# Minibinder variants against a GIY-YIG domain protein

The target is a GIY-YIG domain-containing protein from Planctomycetota, possibly a single domain of it. Its site spans helices and loops rich in lysine, serine and asparagine.

Target sequence: MKAELQKIIADFVKVAKLAEIKIELEDISIEFLNCPHTPPVDIPKGKIAVYAFFYNQNCLKVGQFGKKSKARYTSQHYNPNSSKSNLAKNILKHQNILSLSGLNNHNISEWIKTNTDRVNILIDTDFGKLVISLMEAFLHCRFDPVFDGSSVNNRC

Starting minibinder, 93 residues: MSKEEKKEVVEILLELIKNKEEVVIPLSKIASLLGKDYEDVVDDIDQFFYSDEFTKIMHKEGWSYELIGEDEDGRPLNIKFSYTEKRKKELAQ

Predicted starting complex, target first:
Amino acid sequence: MKAELQKIIADFVKVAKLAEIKIELEDISIEFLNCPHTPPVDIPKGKIAVYAFFYNQNCLKVGQFGKKSKARYTSQHYNPNSSKSNLAKNILKHQNILSLSGLNNHNISEWIKTNTDRVNILIDTDFGKLVISLMEAFLHCRFDPVFDGSSVNNRC
Amino acid sequence: MSKEEKKEVVEILLELIKNKEEVVIPLSKIASLLGKDYEDVVDDIDQFFYSDEFTKIMHKEGWSYELIGEDEDGRPLNIKFSYTEKRKKELAQ
Repeated sequence: MKAELQKIIADFVKVAKLAEIKIELEDISIEFLNCPHTPPVDIPKGKIAVYAFFYNQNCLKVGQFGKKSKARYTSQHYNPNSSKSNLAKNILKHQNILSLSGLNNHNISEWIKTNTDRVNILIDTDFGKLVISLMEAFLHCRFDPVFDGSSVNNRC
Repeated sequence: MSKEEKKEVVEILLELIKNKEEVVIPLSKIASLLGKDYEDVVDDIDQFFYSDEFTKIMHKEGWSYELIGEDEDGRPLNIKFSYTEKRKKELAQ
């Protein structure tokens, strides 16, 4: 997983250079949170990120954190108490396609921490929203996440 | 957020929601009652409200909650409180 992710990030740098973006592999840091994991308590100062969650080697969800997204970095995806879709709600709604049962609002947060791997791919905020959005789109293609799949990801 | 800040937020919420079966509180009102600018505290408040710690505290007090609405940055605008199912059953007797 770690070696394959490093290759994928190197491929992203190649794509970014074709778009004339001045980013190097050294500008990208990767935080691995292998299960069982403790969610981060803060986003690193001056950073934006793309995140991904994995279960049984399948990518569940890919998204981005901006400078005003502290809760998304630390807690939101583990908590089902939101009107908007997040990882916890998606797992609860679709647990049968993951071959799971017995998950509910009371146990989902602990289940995510103990059973999923998480990666955060961080860059300096100064790279801007277009660069992080390009990275997110690239990783959507490479990881093909189960959740938040667009109509693009569902075309067969 | 510090332990004392978390306690203050919970005390504010419990006072606002007491004797109401269901209520929606704007997060900006919570910031105002703390005497703080919304933009200075909202990320910490959101992080706390999404934590297991907050869920546990509110359930112990007999409340379920849901974060609703979004600003342009995807942060919730409001928090909705309602009685837990256990509390609803007890009141129905």

All structures and binding effects here, however reasonable they look, are computed rather than measured. Each variant mutates the best design so far, initially the starting binder.

## Helix 3, strand 2 and the target's asparagine-serine loop

Y50L replaces a helix 3 tyrosine that rests against target Ala71, Ser75, Gln76, Asn79 and Ser82, its backbone hydrogen-bonding to Asn79. The mutation is predicted to be severely damaging. No reliable binding mode emerges, probably because leucine cannot cover the surface that the aromatic ring spans.

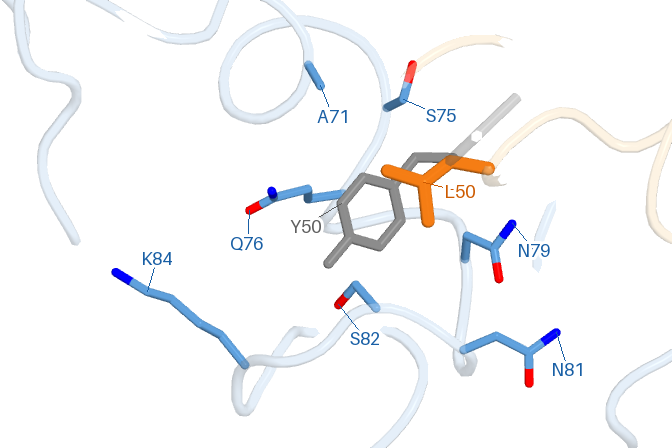
Y50L near target Ala71, Ser75, Gln76, Asn79 and Ser82, with the old side chain gray, the new one orange and target residues blue. These views use one predicted model apiece and draw its polar contacts as dashes; the text goes by what most predictions agree on, which may be fewer bonds.

E66K reverses the charge of a strand 2 glutamate that touches target Ser82 and Ser83 and hydrogen-bonds to the Ser83 backbone. It is predicted to be tolerated, without gain, and is not kept. Lys66 only grazes target Asn81, while binder Asp43 gains a possibly compensating hydrogen bond to the target Ser69 backbone.

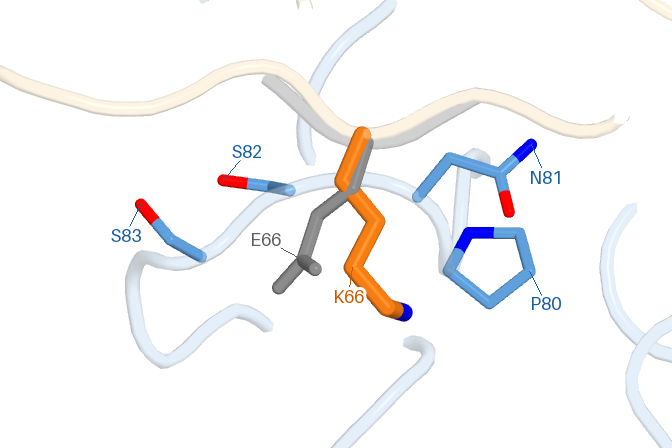
E66K beside target Asn81, Ser82 and Ser83.

L67H alters the next residue, whose backbone hydrogen-bonds to target Asn81 and Ser83. This is predicted to destabilize the complex greatly, and the binder cannot be placed with confidence. Histidine offers the same backbone groups, so the leucine side chain may help hold the strand in position.

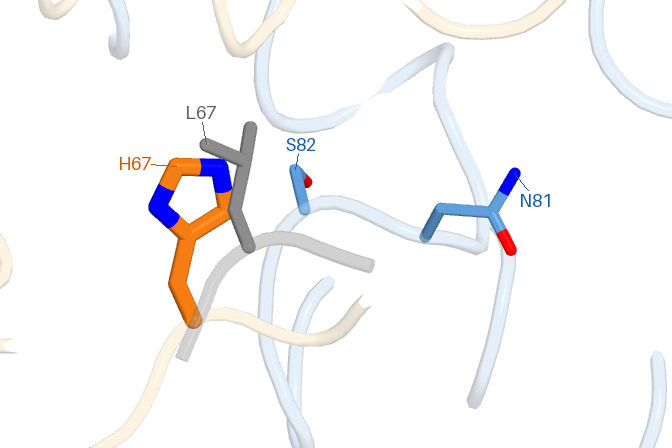
L67H with target Asn81 and Ser82.

E66Q removes the charge from the glutamate lying against target Ser82 and Ser83. Predicted stability is essentially unchanged, so Glu66 stays. Gln66 hydrogen-bonds to the backbones of target Asn81 and Ser82, but binder Tyr65, Leu67 and Ile68 lose contacts with that loop, perhaps cancelling the benefit.

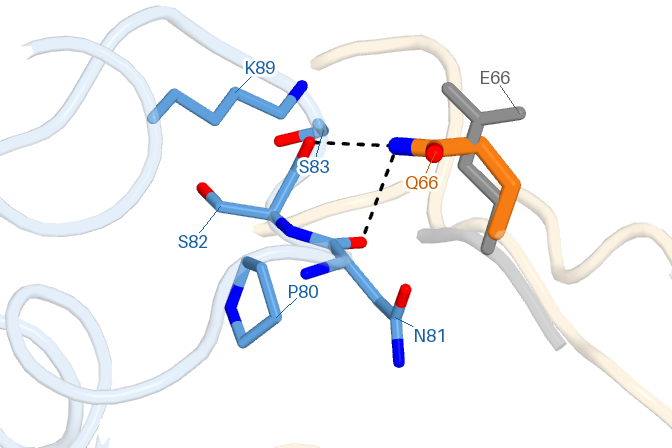
E66Q facing target Asn81, Ser82 and Ser83.

K20Y and Y65F together change a loop lysine with no steady target contact and a strand 2 tyrosine that hydrogen-bonds to target Asn79 and Asn81. The pair is predicted to be highly damaging and yields no dependable complex. Losing the Tyr65 hydroxyl is a plausible cause, although K20Y could also contribute.

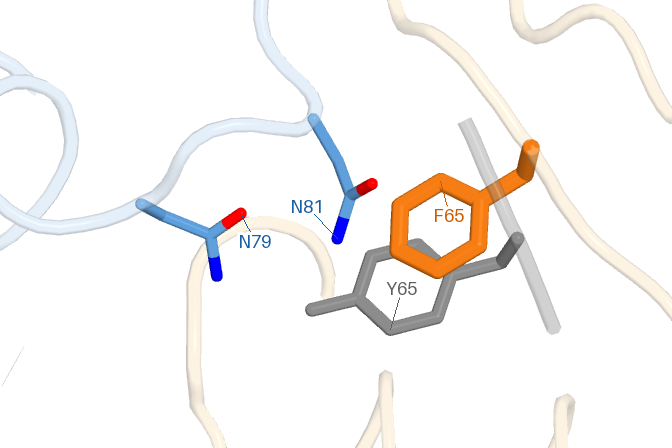
Y65F near target Asn79 and Asn81.

E66I puts a branched hydrophobic residue in place of the glutamate contacting target Ser82 and Ser83. It is predicted to stabilize the complex strongly and becomes the best design so far. Ile66 lies against target Asn81 and Ser82. Binder Asp43 and Asp46 gain hydrogen bonds to target Ser69, while binder Tyr65 loses its bond to Asn81. Isoleucine favors strand conformations and may steady this segment better than flexible glutamate, lysine or glutamine.

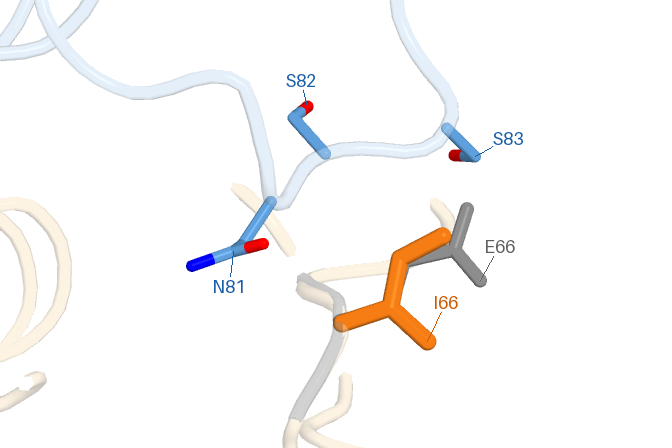
E66I alongside target Asn81, Ser82 and Ser83.

With Ile66 in place, F49Q and L67S change a helix 3 phenylalanine that skims target Asn79 and the leucine whose backbone pairs with target Asn81 and Ser83. The variant is predicted to be very damaging, with no trustworthy bound arrangement. Both mutations remove hydrophobic bulk that may support the binder's fold, and this variant cannot separate their effects.

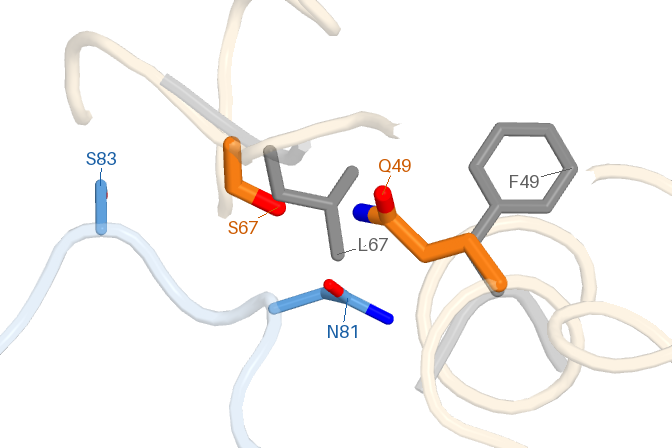
L67S and F49Q, with target Asn81 and Ser83.

## The binder's helices and loop against the target's basic residues

D73E lengthens a loop aspartate that forms a salt bridge with target Lys68 and hydrogen-bonds through its backbone to target Arg72. The change is predicted to be tolerated but brings no advantage and is dropped. Glu73 only brushes target Lys68 and Ser69, suggesting that the original salt bridge is dispensable.

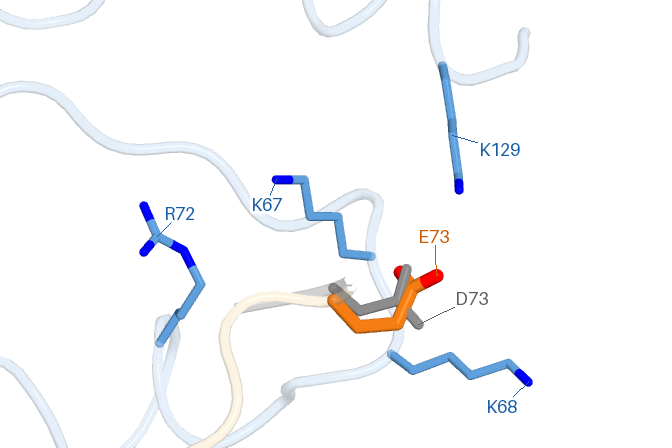
D73E near target Lys68 and Arg72.

F49Q alone replaces the phenylalanine at the fringe of target Asn79. It is predicted to destabilize the complex. Gln49 is just as peripheral, but binder Gln47 loses its backbone hydrogen bond to target Ser75, and binder Ile66 loses contact with target Asn81. Phenylalanine may therefore support the interface indirectly. The larger penalty of the earlier pair suggests that L67S adds harm of its own.

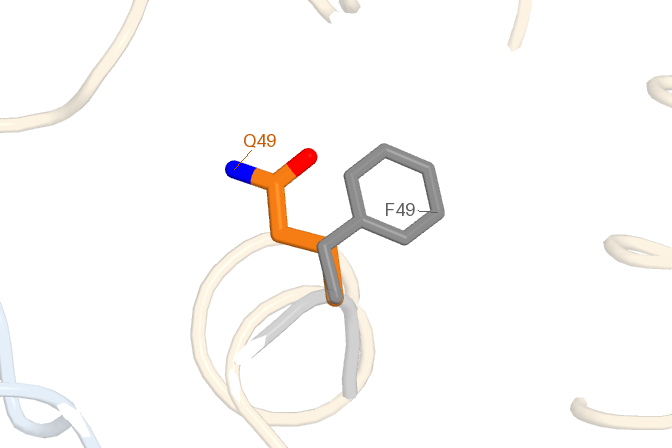
F49Q, with no target residue close enough to be drawn.

D43E and Q47L both alter helix 3. Binder Asp43 hydrogen-bonds to the target Ser69 backbone and touches Lys70, while binder Gln47 hydrogen-bonds to the target Val41 backbone and contacts Thr74 and Ser75. Together they are predicted to destabilize the complex sharply. Glu43 bonds to the target Lys70 backbone instead, Leu47 makes only glancing contacts, and binder Asp46 loses its bond to target Ser69. Losing the glutamine amide may matter, but the pair does not isolate it.

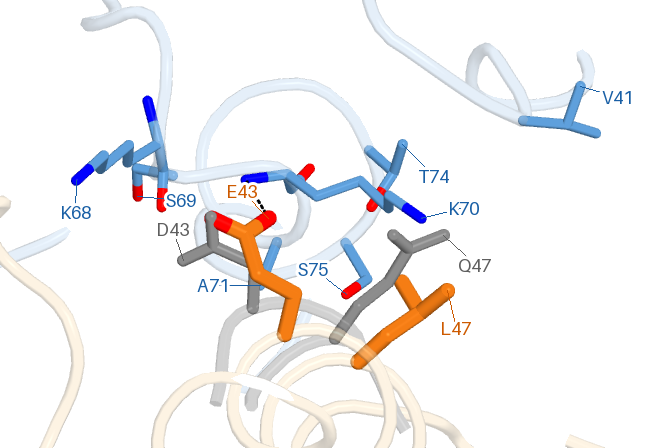
Q47L and D43E among target Val41, Ser69, Lys70 and Thr74.

D52Y and G69Y replace a helix 4 aspartate, which hydrogen-bonds to target Ser109 and forms a salt bridge with Lys113, and a loop glycine in faint contact with target Ser83. The combination is predicted to be severely damaging, leaving the binder's placement uncertain. Lost charge pairing, a loop strained by added bulk, or both could be responsible.

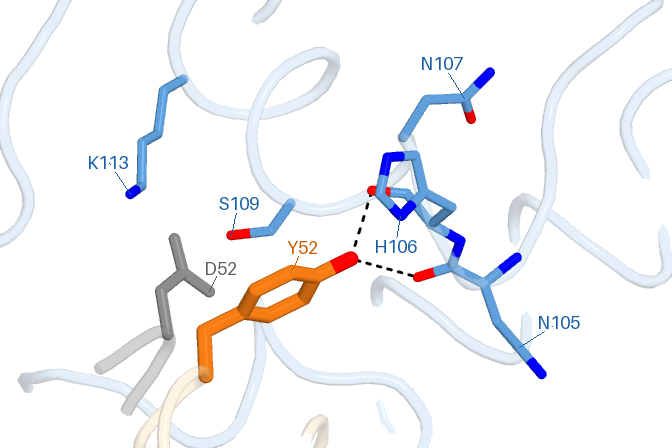
D52Y near target His106, Ser109 and Lys113.

Q47H puts a ring in place of the glutamine that reaches the target Val41 backbone and contacts Thr74 and Ser75. A large destabilization is predicted. His47 touches target Lys70 and hydrogen-bonds to Thr74, but the Val41 bond disappears, as do those from binder Asp43 and Asp46 to target Ser69. Histidine probably cannot reproduce the amide's reach and geometry.

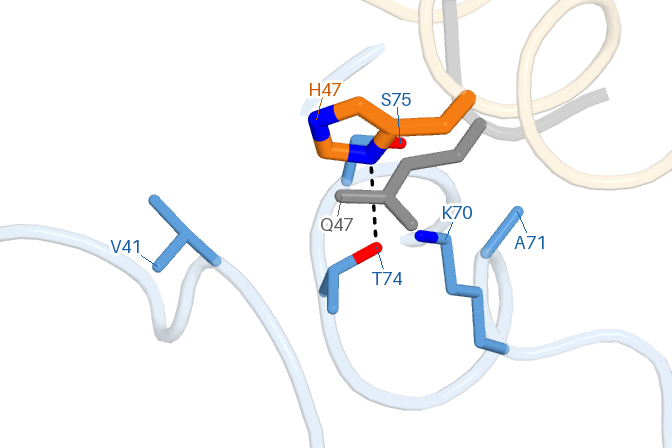
Q47H with target Val41, Lys70 and Thr74.

D43T exchanges the aspartate contacting target Ser69 and Lys70 for a neutral, branched residue. It is predicted to be damaging. Thr43 still touches Lys70, but the hydrogen bonds to Ser69 vanish, along with binder Asp44's salt bridge to Lys70. Lost charge near target lysines and threonine's poorer fit in helices are both possible reasons.

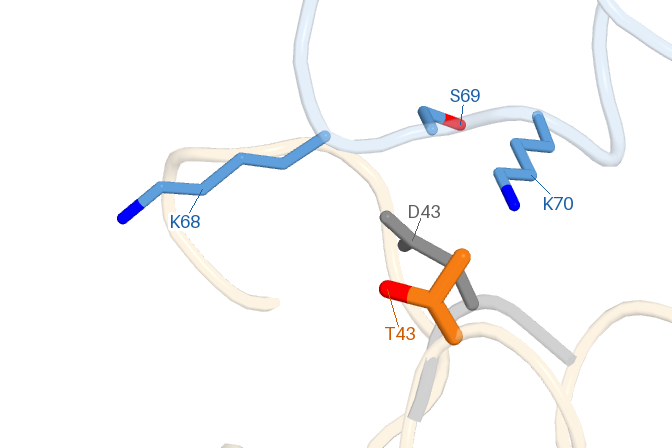
D43T beside target Lys68, Ser69 and Lys70.

D46A trims a helix 3 aspartate that hydrogen-bonds to target Ser69. The mutation is predicted to be advantageous and joins E66I in the best design so far. Ala46 scarcely reaches target Ala71, and hydrogen bonds to target Ser69 and Lys84 are lost. However, binder Gln47 now lies against target Ala71 and hydrogen-bonds to Thr74. A small, helix-favoring residue may let the helix settle more snugly.

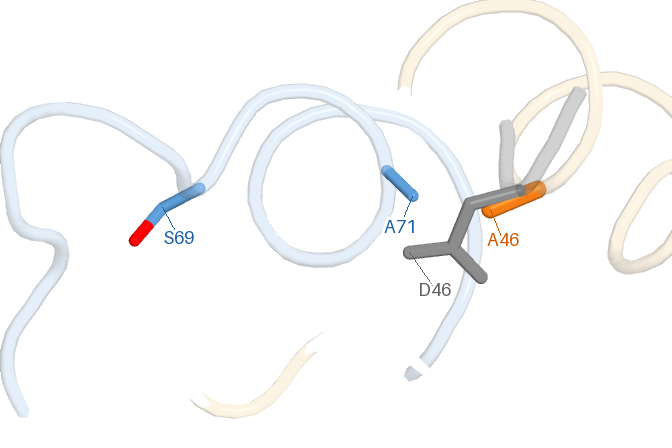
D46A near target Ser69 and Ala71.

Q47L, now alone, replaces the glutamine that hydrogen-bonds to target Val41 and Thr74 and rests against Lys70 and Ala71. It is predicted to be strongly damaging. Leu47 makes only loose contacts, and binder Tyr50 loses touch with target Ser82. Taken with Q47H, this suggests that the position needs both the shape and the hydrogen bonding of glutamine.

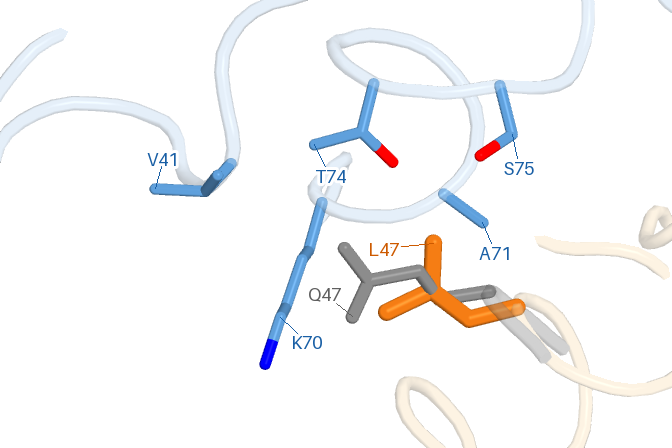
Q47L among target Val41, Lys70, Ala71 and Thr74.

H59Y and G74E change a helix 4 histidine that grazes target His106 and a loop glycine just within reach of target Arg72 and Lys84. The pair is predicted to stabilize the complex, and both mutations are carried forward. Tyr59 remains marginal, whereas Glu74 forms salt bridges with Arg72 and Lys84. This charge pairing is a plausible explanation, though neither mutation is tested alone.

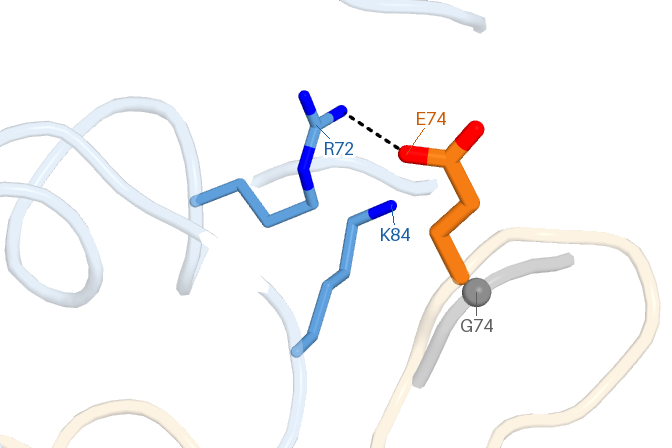
G74E with target Arg72 and Lys84.

D44Q neutralizes a helix 3 aspartate that forms a salt bridge with target Lys70. It is predicted to destabilize the complex and is not kept. Gln44 hardly contacts the lysine, so the lost charge attraction is the likely cost.

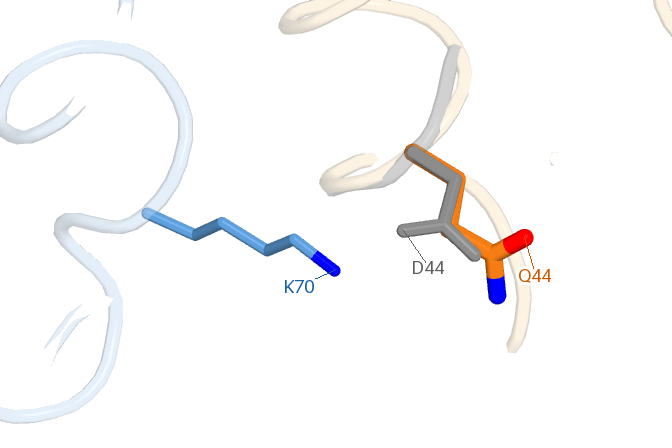
D44Q beside target Lys70.

## The whole interface

The overall best design carries D46A, H59Y, E66I and G74E. It is predicted to form a much more stable complex than the starting binder, with a confidently modelled interface.

Final sequence: MSKEEKKEVVEILLELIKNKEEVVIPLSKIASLLGKDYEDVVDDIAQFFYSDEFTKIMYKEGWSYILIGEDEDERPLNIKFSYTEKRKKELAQ

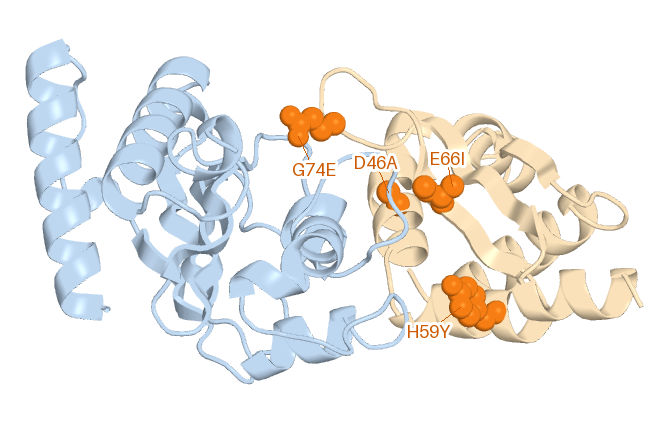
The final complex, with the target pale blue, the binder pale orange and side chains that differ from the start as orange spheres.

The predictions favor a binder whose helix 3 presents a broad aromatic Tyr50 and a Gln47 amide that reaches target Val41 and Thr74, with a small alanine at binder position 46. Strand 2 pairs its backbone with target Asn81 and Ser83, and fares best with hydrophobic Ile66 and Leu67. Binder Phe49 appears to provide indirect support.

Acidic residues suit the surrounding positive charge, notably binder Asp43 and Asp44 beside target Lys70. Evidence from paired mutations also supports, less firmly, binder Asp52 near target Lys113, binder Glu74 near target Arg72 and Lys84, and the hydroxyl of binder Tyr65. The predictions argue against replacing the binder's Gln47, shrinking its Tyr50, making positions 49 or 67 polar, or neutralizing the acids that face target Lys70.